# Fitting a nanobody to the ribosomal silencing factor RsfS

The chemical problem at this site is one of mixed surfaces. Aromatic and aliphatic side chains on helices, strands and loops lie among charged and polar groups, so a binder must cover the greasy parts while leaving the polar ones partnered or in water. The target is the ribosomal silencing factor RsfS from Chloroflexota, and the binder is a nanobody. All structures and binding changes described here are computed predictions, unconfirmed by measurement.

Target sequence: MNKLENSNSLDLSRRIVDIASDQKADDILLLDVRSQIYYTDFLVFFSMDTDRQINAVVRDIESQLKANGNTLYTKEGLAENGWVVMDFFDVIVHIFKPEVREIYQLEKFFEFGTELVRMI

Starting nanobody: QVQLQESGGGLVQAGGSLRLSCAASGSIDRILLMGWYRQAPGKLRELVAAILDTGITNYADSVKGRFTISRDNAKNTVYLQMNSLKAEDTAVYYCNAPIIRDGTLDSYWGQGTQVTVSS

Modelled complex:
Amino acid sequence: MNKLENSNSLDLSRRIVDIASDQKADDILLLDVRSQIYYTDFLVFFSMDTDRQINAVVRDIESQLKANGNTLYTKEGLAENGWVVMDFFDVIVHIFKPEVREIYQLEKFFEFGTELVRMI
Amino acid sequence: QVQLQESGGGLVQAGGSLRLSCAASGSIDRILLMGWYRQAPGKLRELVAAILDTGITNYADSVKGRFTISRDNAKNTVYLQMNSLKAEDTAVYYCNAPIIRDGTLDSYWGQGTQVTVSS
Repeated sequence: MNKLENSNSLDLSRRIVDIASDQKADDILLLDVRSQIYYTDFLVFFSMDTDRQINAVVRDIESQLKANGNTLYTKEGLAENGWVVMDFFDVIVHIFKPEVREIYQLEKFFEFGTELVRMI
Repeated sequence: QVQLQESGGGLVQAGGSLRLSCAASGSIDRILLMGWYRQAPGKLRELVAAILDTGITNYADSVKGRFTISRDNAKNTVYLQMNSLKAEDTAVYYCNAPIIRDGTLDSYWGQGTQVTVSS
């Protein structure tokens, strides 16, 4: 049973932001990309300094969202790589170590999106 | 193992054009994005342009309107068309890609290709 079938993707994205904030993530960005791209509604970006922090936040996101019936489609990358991508269909989460985030500047691809949340 | 190979650099007069290519080869499951970075002597490496596997692009402000990035996903190849070249574009240009292999997501860099713009 997928309990979030009755929840909109904005509520899902806000919950992911709350989990990241509670885990002391840095530079949290939530972008609304609806009507701009076809493959997702929201993008979440945030930074964590260590493998341990990344693994913890990934486990926490997976656990809390699974308890609410959210379907994780894919997860790619390892904490050791400094970049993990979690795809929940309507929300895609990008978790970076800061140095990797600076290399790719991934959020700049989506400057056309609307910033709903920006936390330093 | 994965390799990135740049080509297309050279000497060109200001106002001229060059086209760079970068081909990725080896055991590759997926390439999330491919990008071009450049480094001039005494300067830090900077992003020039990058393109996602979805076709969405990102350009540095200094090259917008002059450079065009494109990608052939079937060939794992990225191109940079550089028009209206200026002396300030003189640099070594590096190809970079974050590549997925067996669940890992590692960064790969080419060896670089020199672009020199003469006045």

Numbering runs sequentially along each chain rather than by an antibody scheme. Each step makes one change to the working design, the best one so far, and is judged against it.

## CDR3 and CDR1 at the target's aromatic side chains

The first step puts tryptophan in place of Asn96, in the binder's CDR3. Provided this change is present, the binder's hold on the target is predicted to loosen greatly. Asparagine only grazes the target's Ile103 and Tyr104, and with tryptophan no reliable binding geometry emerges. The indole ring is probably too large for the space. The change is discarded.

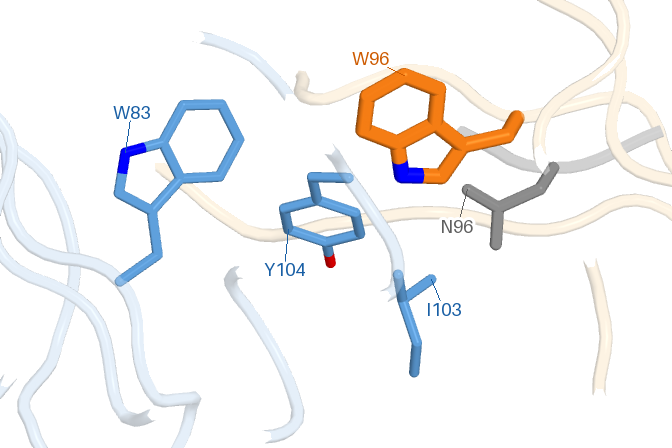
Tryptophan in place of Asn96, with the old side chain gray, the new one orange, and the target's Trp83, Ile103 and Tyr104 blue. Only one of the repeated predictions is pictured each time, with dashes for its possible hydrogen bonds; a bond that most other predictions lack is treated as absent in the text.

Next comes valine in place of Ile99, also in CDR3. The modelled complex binds more tightly than that of the working design. Neither side chain makes a lasting contact with the target, so the contacts do not explain the gain, although an effect on loop shape is conceivable. Val99 joins the working design.

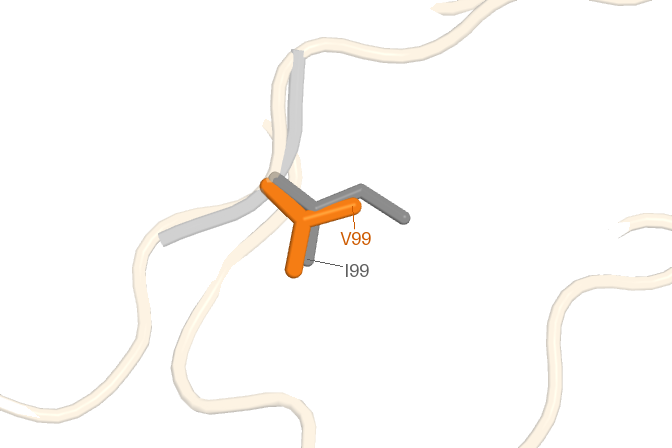
Valine in place of Ile99, with no target residue near enough to be drawn.

It seems from the prediction that isoleucine in place of Leu32, in CDR1, is inconsequential for binding. Both isomers rest against Trp83 on a target strand, and the binder's Trp109 picks up a contact with the target's Ile103. The indole apparently accepts either branching pattern. Leu32 stays.

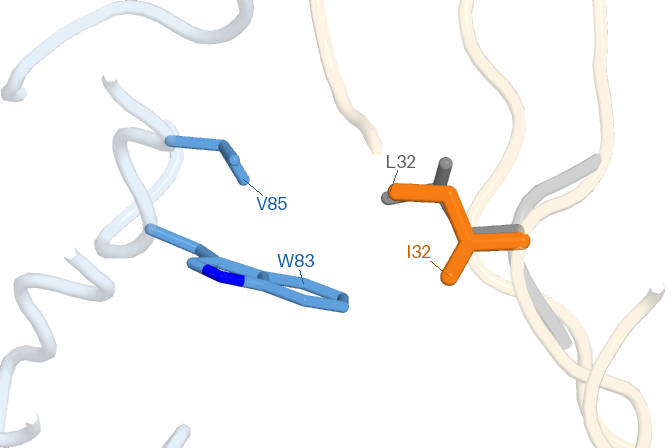
Isoleucine in place of Leu32, beside the target's Trp83 and Val85.

Glutamate in place of Asp106, in CDR3, seems to leave predicted affinity intact. Aspartate hydrogen-bonds to the target's Asn81, which the longer glutamate merely brushes. Meanwhile the binder's Asn96 gains a hydrogen bond to the target's Tyr104, perhaps offsetting the loss. Asp106 is retained.

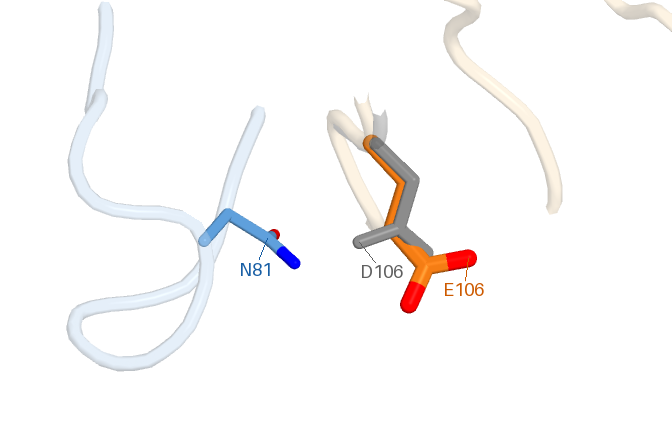
Glutamate in place of Asp106, beside the target's Asn81.

## The CDR2 face

With threonine in place of Ile56, in CDR2, the binder's hold is expected to loosen. Isoleucine lies against the target's Phe109, Phe110 and Phe112, while threonine reaches only Phe109. The binder's Asn58 also loses the target's Lys108, though its Trp109 gains the target's Ile103. A shorter side chain bearing a hydroxyl is probably a poor cover for clustered phenyl rings. Ile56 remains.

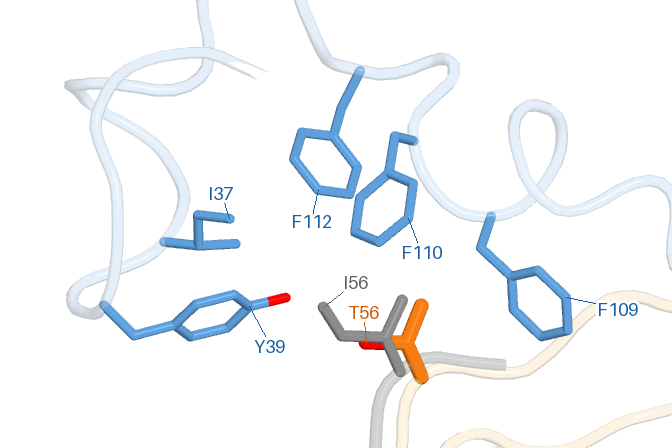
Threonine in place of Ile56, among the target's Tyr39, Phe109, Phe110 and Phe112.

## Along the CDR3 loop

The variant with aspartate in place of Pro98 is predicted to bind far less tightly than the working design. Proline nestles against the target's Trp83 and Tyr104, whereas the aspartate variant cannot be docked with confidence. Burying a carboxylate against aromatic rings costs it its water without supplying a countercharge, which is the likely trouble. The change is dropped.

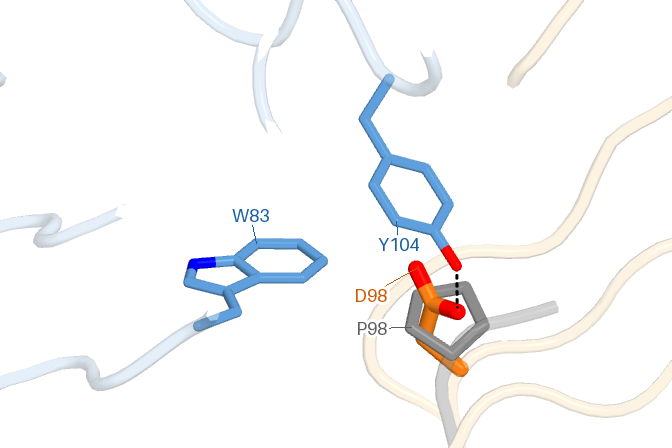
Aspartate in place of Pro98, beside the target's Trp83 and Tyr104.

Glutamine in place of Asn96 appears, in the model, to be unfavorable to binding. Here asparagine only skims the target's Tyr104, while glutamine both hydrogen-bonds to it and presses against it. More contact is thus no guarantee of improvement. Together with the tryptophan result, this suggests little room for anything longer than asparagine, which stays.

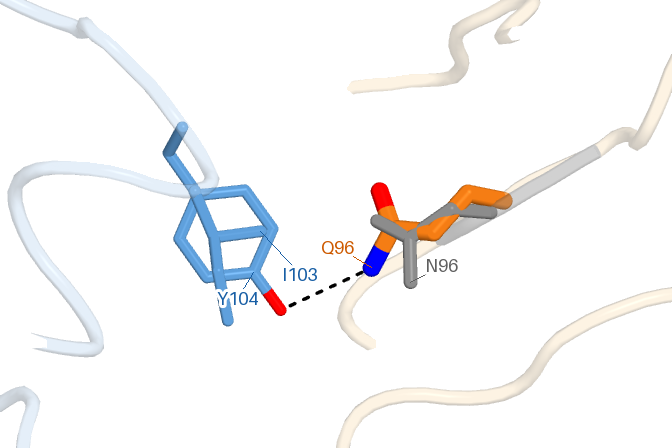
Glutamine in place of Asn96, beside the target's Ile103 and Tyr104.

Histidine in place of Ile100 seems to diminish predicted affinity. Isoleucine leans on the target's Glu76, and histidine keeps that contact while adding a hydrogen bond. However, the binder's Ile56 loses the target's Phe110. A hydrogen bond that water could equally supply may not repay lost hydrophobic packing. Ile100 is kept.

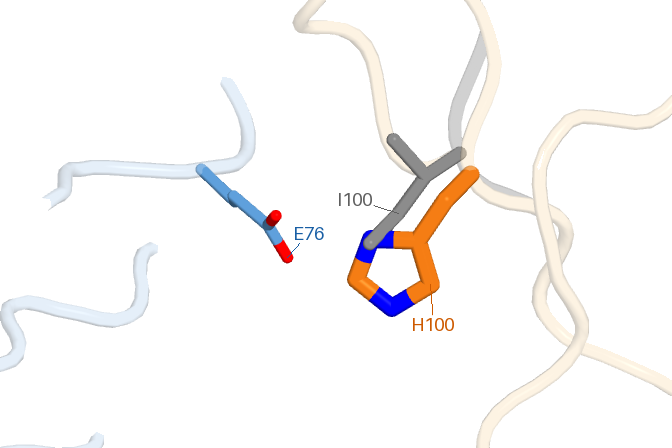
Histidine in place of Ile100, beside the target's Glu76.

Provided glutamine stands in place of the binder's Thr104, the hold is predicted to weaken. Threonine lightly touches the target's Gly77, Leu78 and Asn81. Glutamine settles against Leu78, but the backbone of the binder's Leu105 loses its hydrogen bond to the target's Asn81. Threonine may simply support the local loop shape better, and it remains.

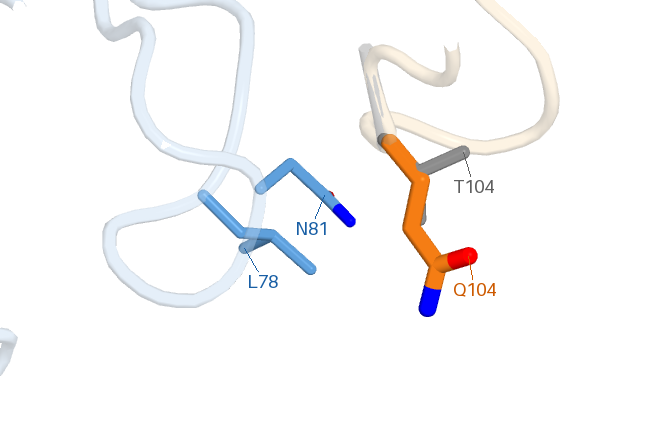
Glutamine in place of the binder's Thr104, beside the target's Leu78 and Asn81.

The complex with alanine in place of Pro98 is computed to be tighter than that of the working design. Alanine preserves the packing against the target's Trp83 and Tyr104, and the binder's Asn96 now hydrogen-bonds to that tyrosine and rests on it, although Ile56 gives up the target's Phe112. A methyl group is nonpolar, unlike aspartate, and removing the proline ring may let the loop seat more closely. Ala98 is carried forward with Val99.

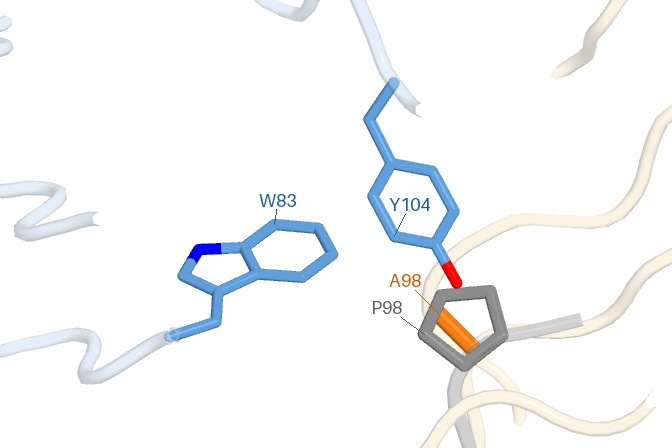
Alanine in place of Pro98, beside the target's Trp83 and Tyr104.

## The edge of CDR2 and the CDR3 contacts

Tyrosine in place of Ile51, in CDR2, looks unfavorable to predicted binding. Either residue has only a glancing contact with the target's Phe109, so the ring adds no direct packing. Elsewhere, the binder's Ile56 and Thr104 gain the target's Phe112 and Leu78 respectively, while its Leu105 loses the backbone hydrogen bond to the target's Asn81. The cost is probably indirect, and these contacts do not settle its cause. Ile51 stays.

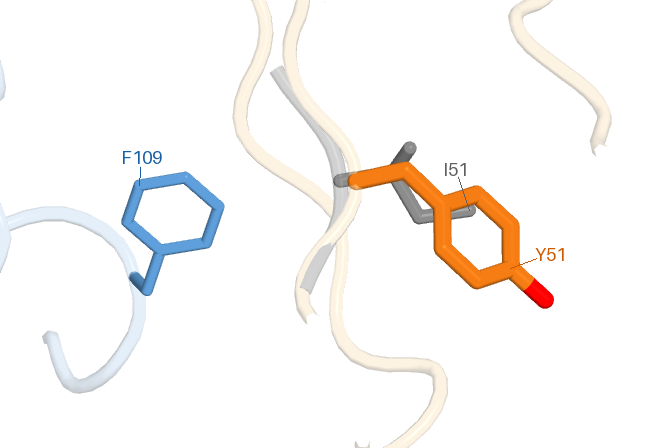
Tyrosine in place of Ile51, near the target's Phe109.

Leucine in place of Ala98 seems to diminish modelled affinity sharply. Leucine still meets the target's Trp83 but no longer its Tyr104. The damage spreads as the binder's Arg30, Leu32 and Asn96 lose, respectively, a salt bridge to the target's Glu76, packing on Trp83 and a hydrogen bond to Tyr104. The larger side chain probably wedges the surfaces apart, so this position appears to need a small side chain as well as a nonpolar one. Ala98 remains.

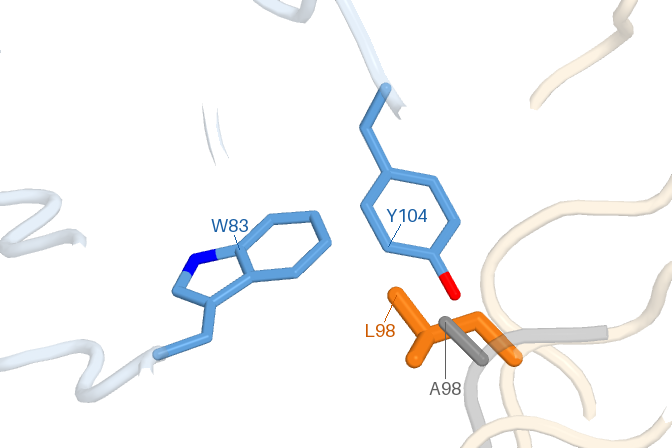
Leucine in place of Ala98, beside the target's Trp83 and Tyr104.

With alanine in place of the binder's Gly103, the grip on the target is expected to hold. Both residues make a backbone-to-backbone hydrogen bond with the target's Gly77, an interaction that needs no particular side chain. The binder's Thr104 gains the target's Leu78, and Leu105 loses its bond to the target's Asn81, so that loss need not be costly by itself. Gly103 is retained.

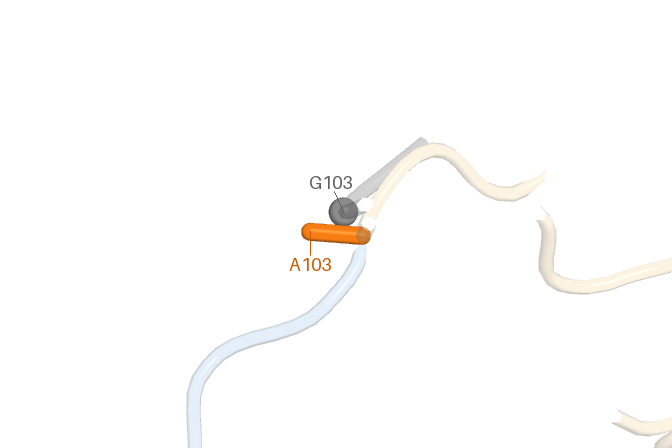
Alanine in place of the binder's Gly103, with no target residue near enough to be drawn.

The variant with tyrosine in place of Asp106 is predicted to bind less tightly than the working design. The hydrogen bond to the target's Asn81 dwindles to a faint touch, while the binder's Thr104 and Trp109 gain the target's Leu78 and Ile103 respectively. Glutamate gave up the same bond without penalty, so the loss of charge or the bulk of the ring is the likelier cause. Asp106 stays.

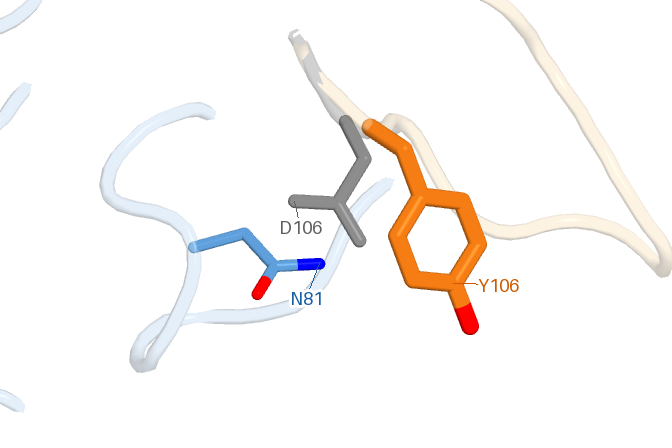
Tyrosine in place of Asp106, beside the target's Asn81.

## CDR1 and the CDR3 turn

It seems that proline in place of Leu33, in CDR1, makes little difference to computed binding. Leucine lies on the target's Tyr104 and Phe109, whereas proline lies on Trp83 and Tyr104, exchanging one aromatic partner for another. The salt bridge from the binder's Arg30 to the target's Glu76 also disappears, without an overall penalty. Leu33 is kept.

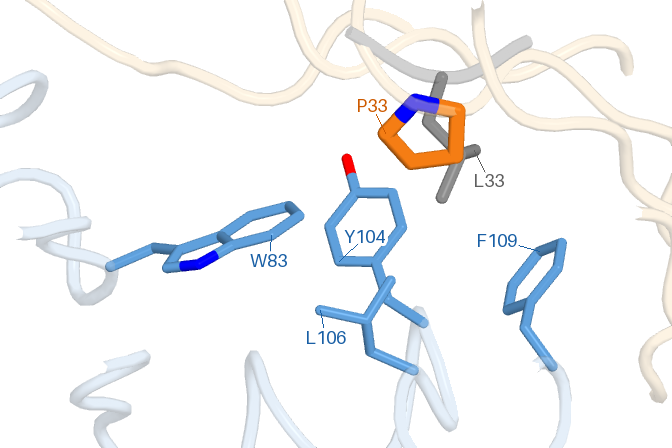
Proline in place of Leu33, among the target's Trp83, Tyr104, Leu106 and Phe109.

Proline in place of Arg30, also in CDR1, seems to cut predicted affinity severely. Arginine pairs with the target's Glu76, and proline makes no lasting contact. The binder's Asn96 lets go of the target's Tyr104 and Ala98 of its Trp83, despite new contacts from the binder's Leu47 and Thr104 to the target's Gln105 and Leu78. Since the previous step tolerated losing the salt bridge, this wider disturbance, perhaps from a constrained backbone, probably matters too. Arg30 remains.

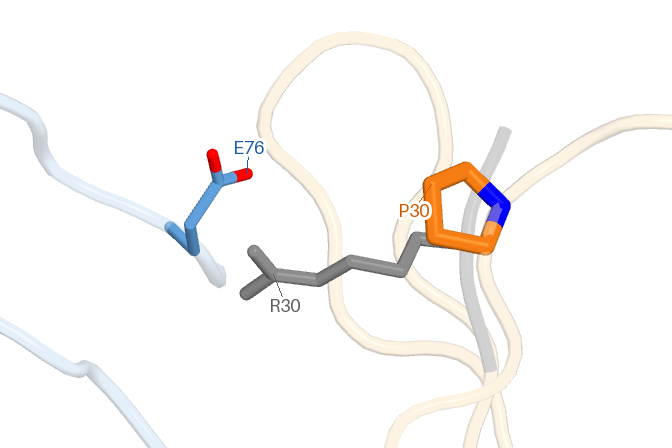
Proline in place of Arg30, near the target's Glu76.

Provided proline stands in place of the binder's Thr104, the hold is predicted to loosen greatly. Like glutamine, proline trades threonine's light touches for packing on the target's Leu78. This time the binder's Asn96 loses both its hydrogen bond and its packing with the target's Tyr104. Proline restricts backbone angles and lacks an amide hydrogen, so it may distort CDR3. Thr104 stays.

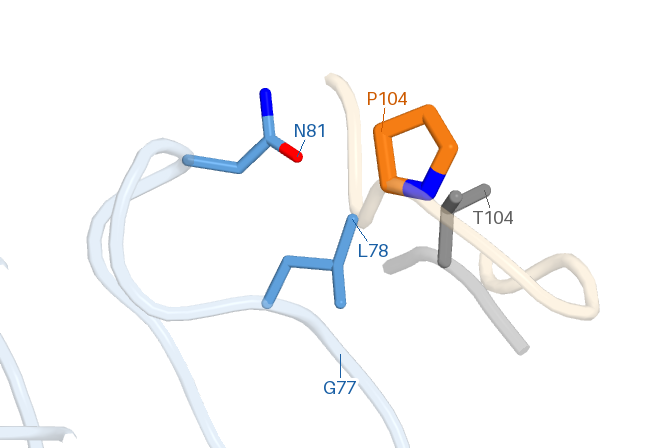
Proline in place of the binder's Thr104, beside the target's Gly77, Leu78 and Asn81.

## The whole interface

The best design overall carries alanine in place of Pro98 and valine in place of Ile99. It is predicted to bind far better than the starting nanobody, with a confidently modelled interface.

Final nanobody: QVQLQESGGGLVQAGGSLRLSCAASGSIDRILLMGWYRQAPGKLRELVAAILDTGITNYADSVKGRFTISRDNAKNTVYLQMNSLKAEDTAVYYCNAAVIRDGTLDSYWGQGTQVTVSS

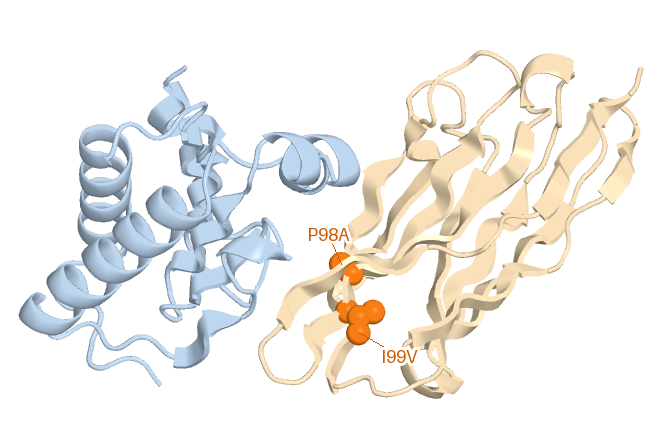
The final complex, with the target pale blue, the binder pale orange, and the changed side chains, Ala98 and Val99, as orange spheres.

The predictions favor a close, modestly sized fit against the target's Trp83 and Tyr104. The binder does best with a small nonpolar alanine at 98, a short amide at 96, and valine at 99 for reasons the contacts leave open. Nonpolar residues at 32 and 33 complete this patch with some freedom of shape. In CDR2, Leu52 and Ile56 cover the target's Phe109 and Phe110, and position 56 prefers isoleucine to the smaller, polar threonine.

Around these patches, the models favor the binder's Arg30 and Ile100 facing the target's Glu76, a backbone hydrogen bond from position 103 to the target's Gly77, threonine at 104, and an acidic residue at 106 near the target's Asn81. They disfavor bulk at binder positions 51, 96, 98 and 106, a negative charge at 98, and proline at 30 or 104. An added hydrogen bond, or extra packing on the target's Leu78, is not enough by itself to improve predicted binding.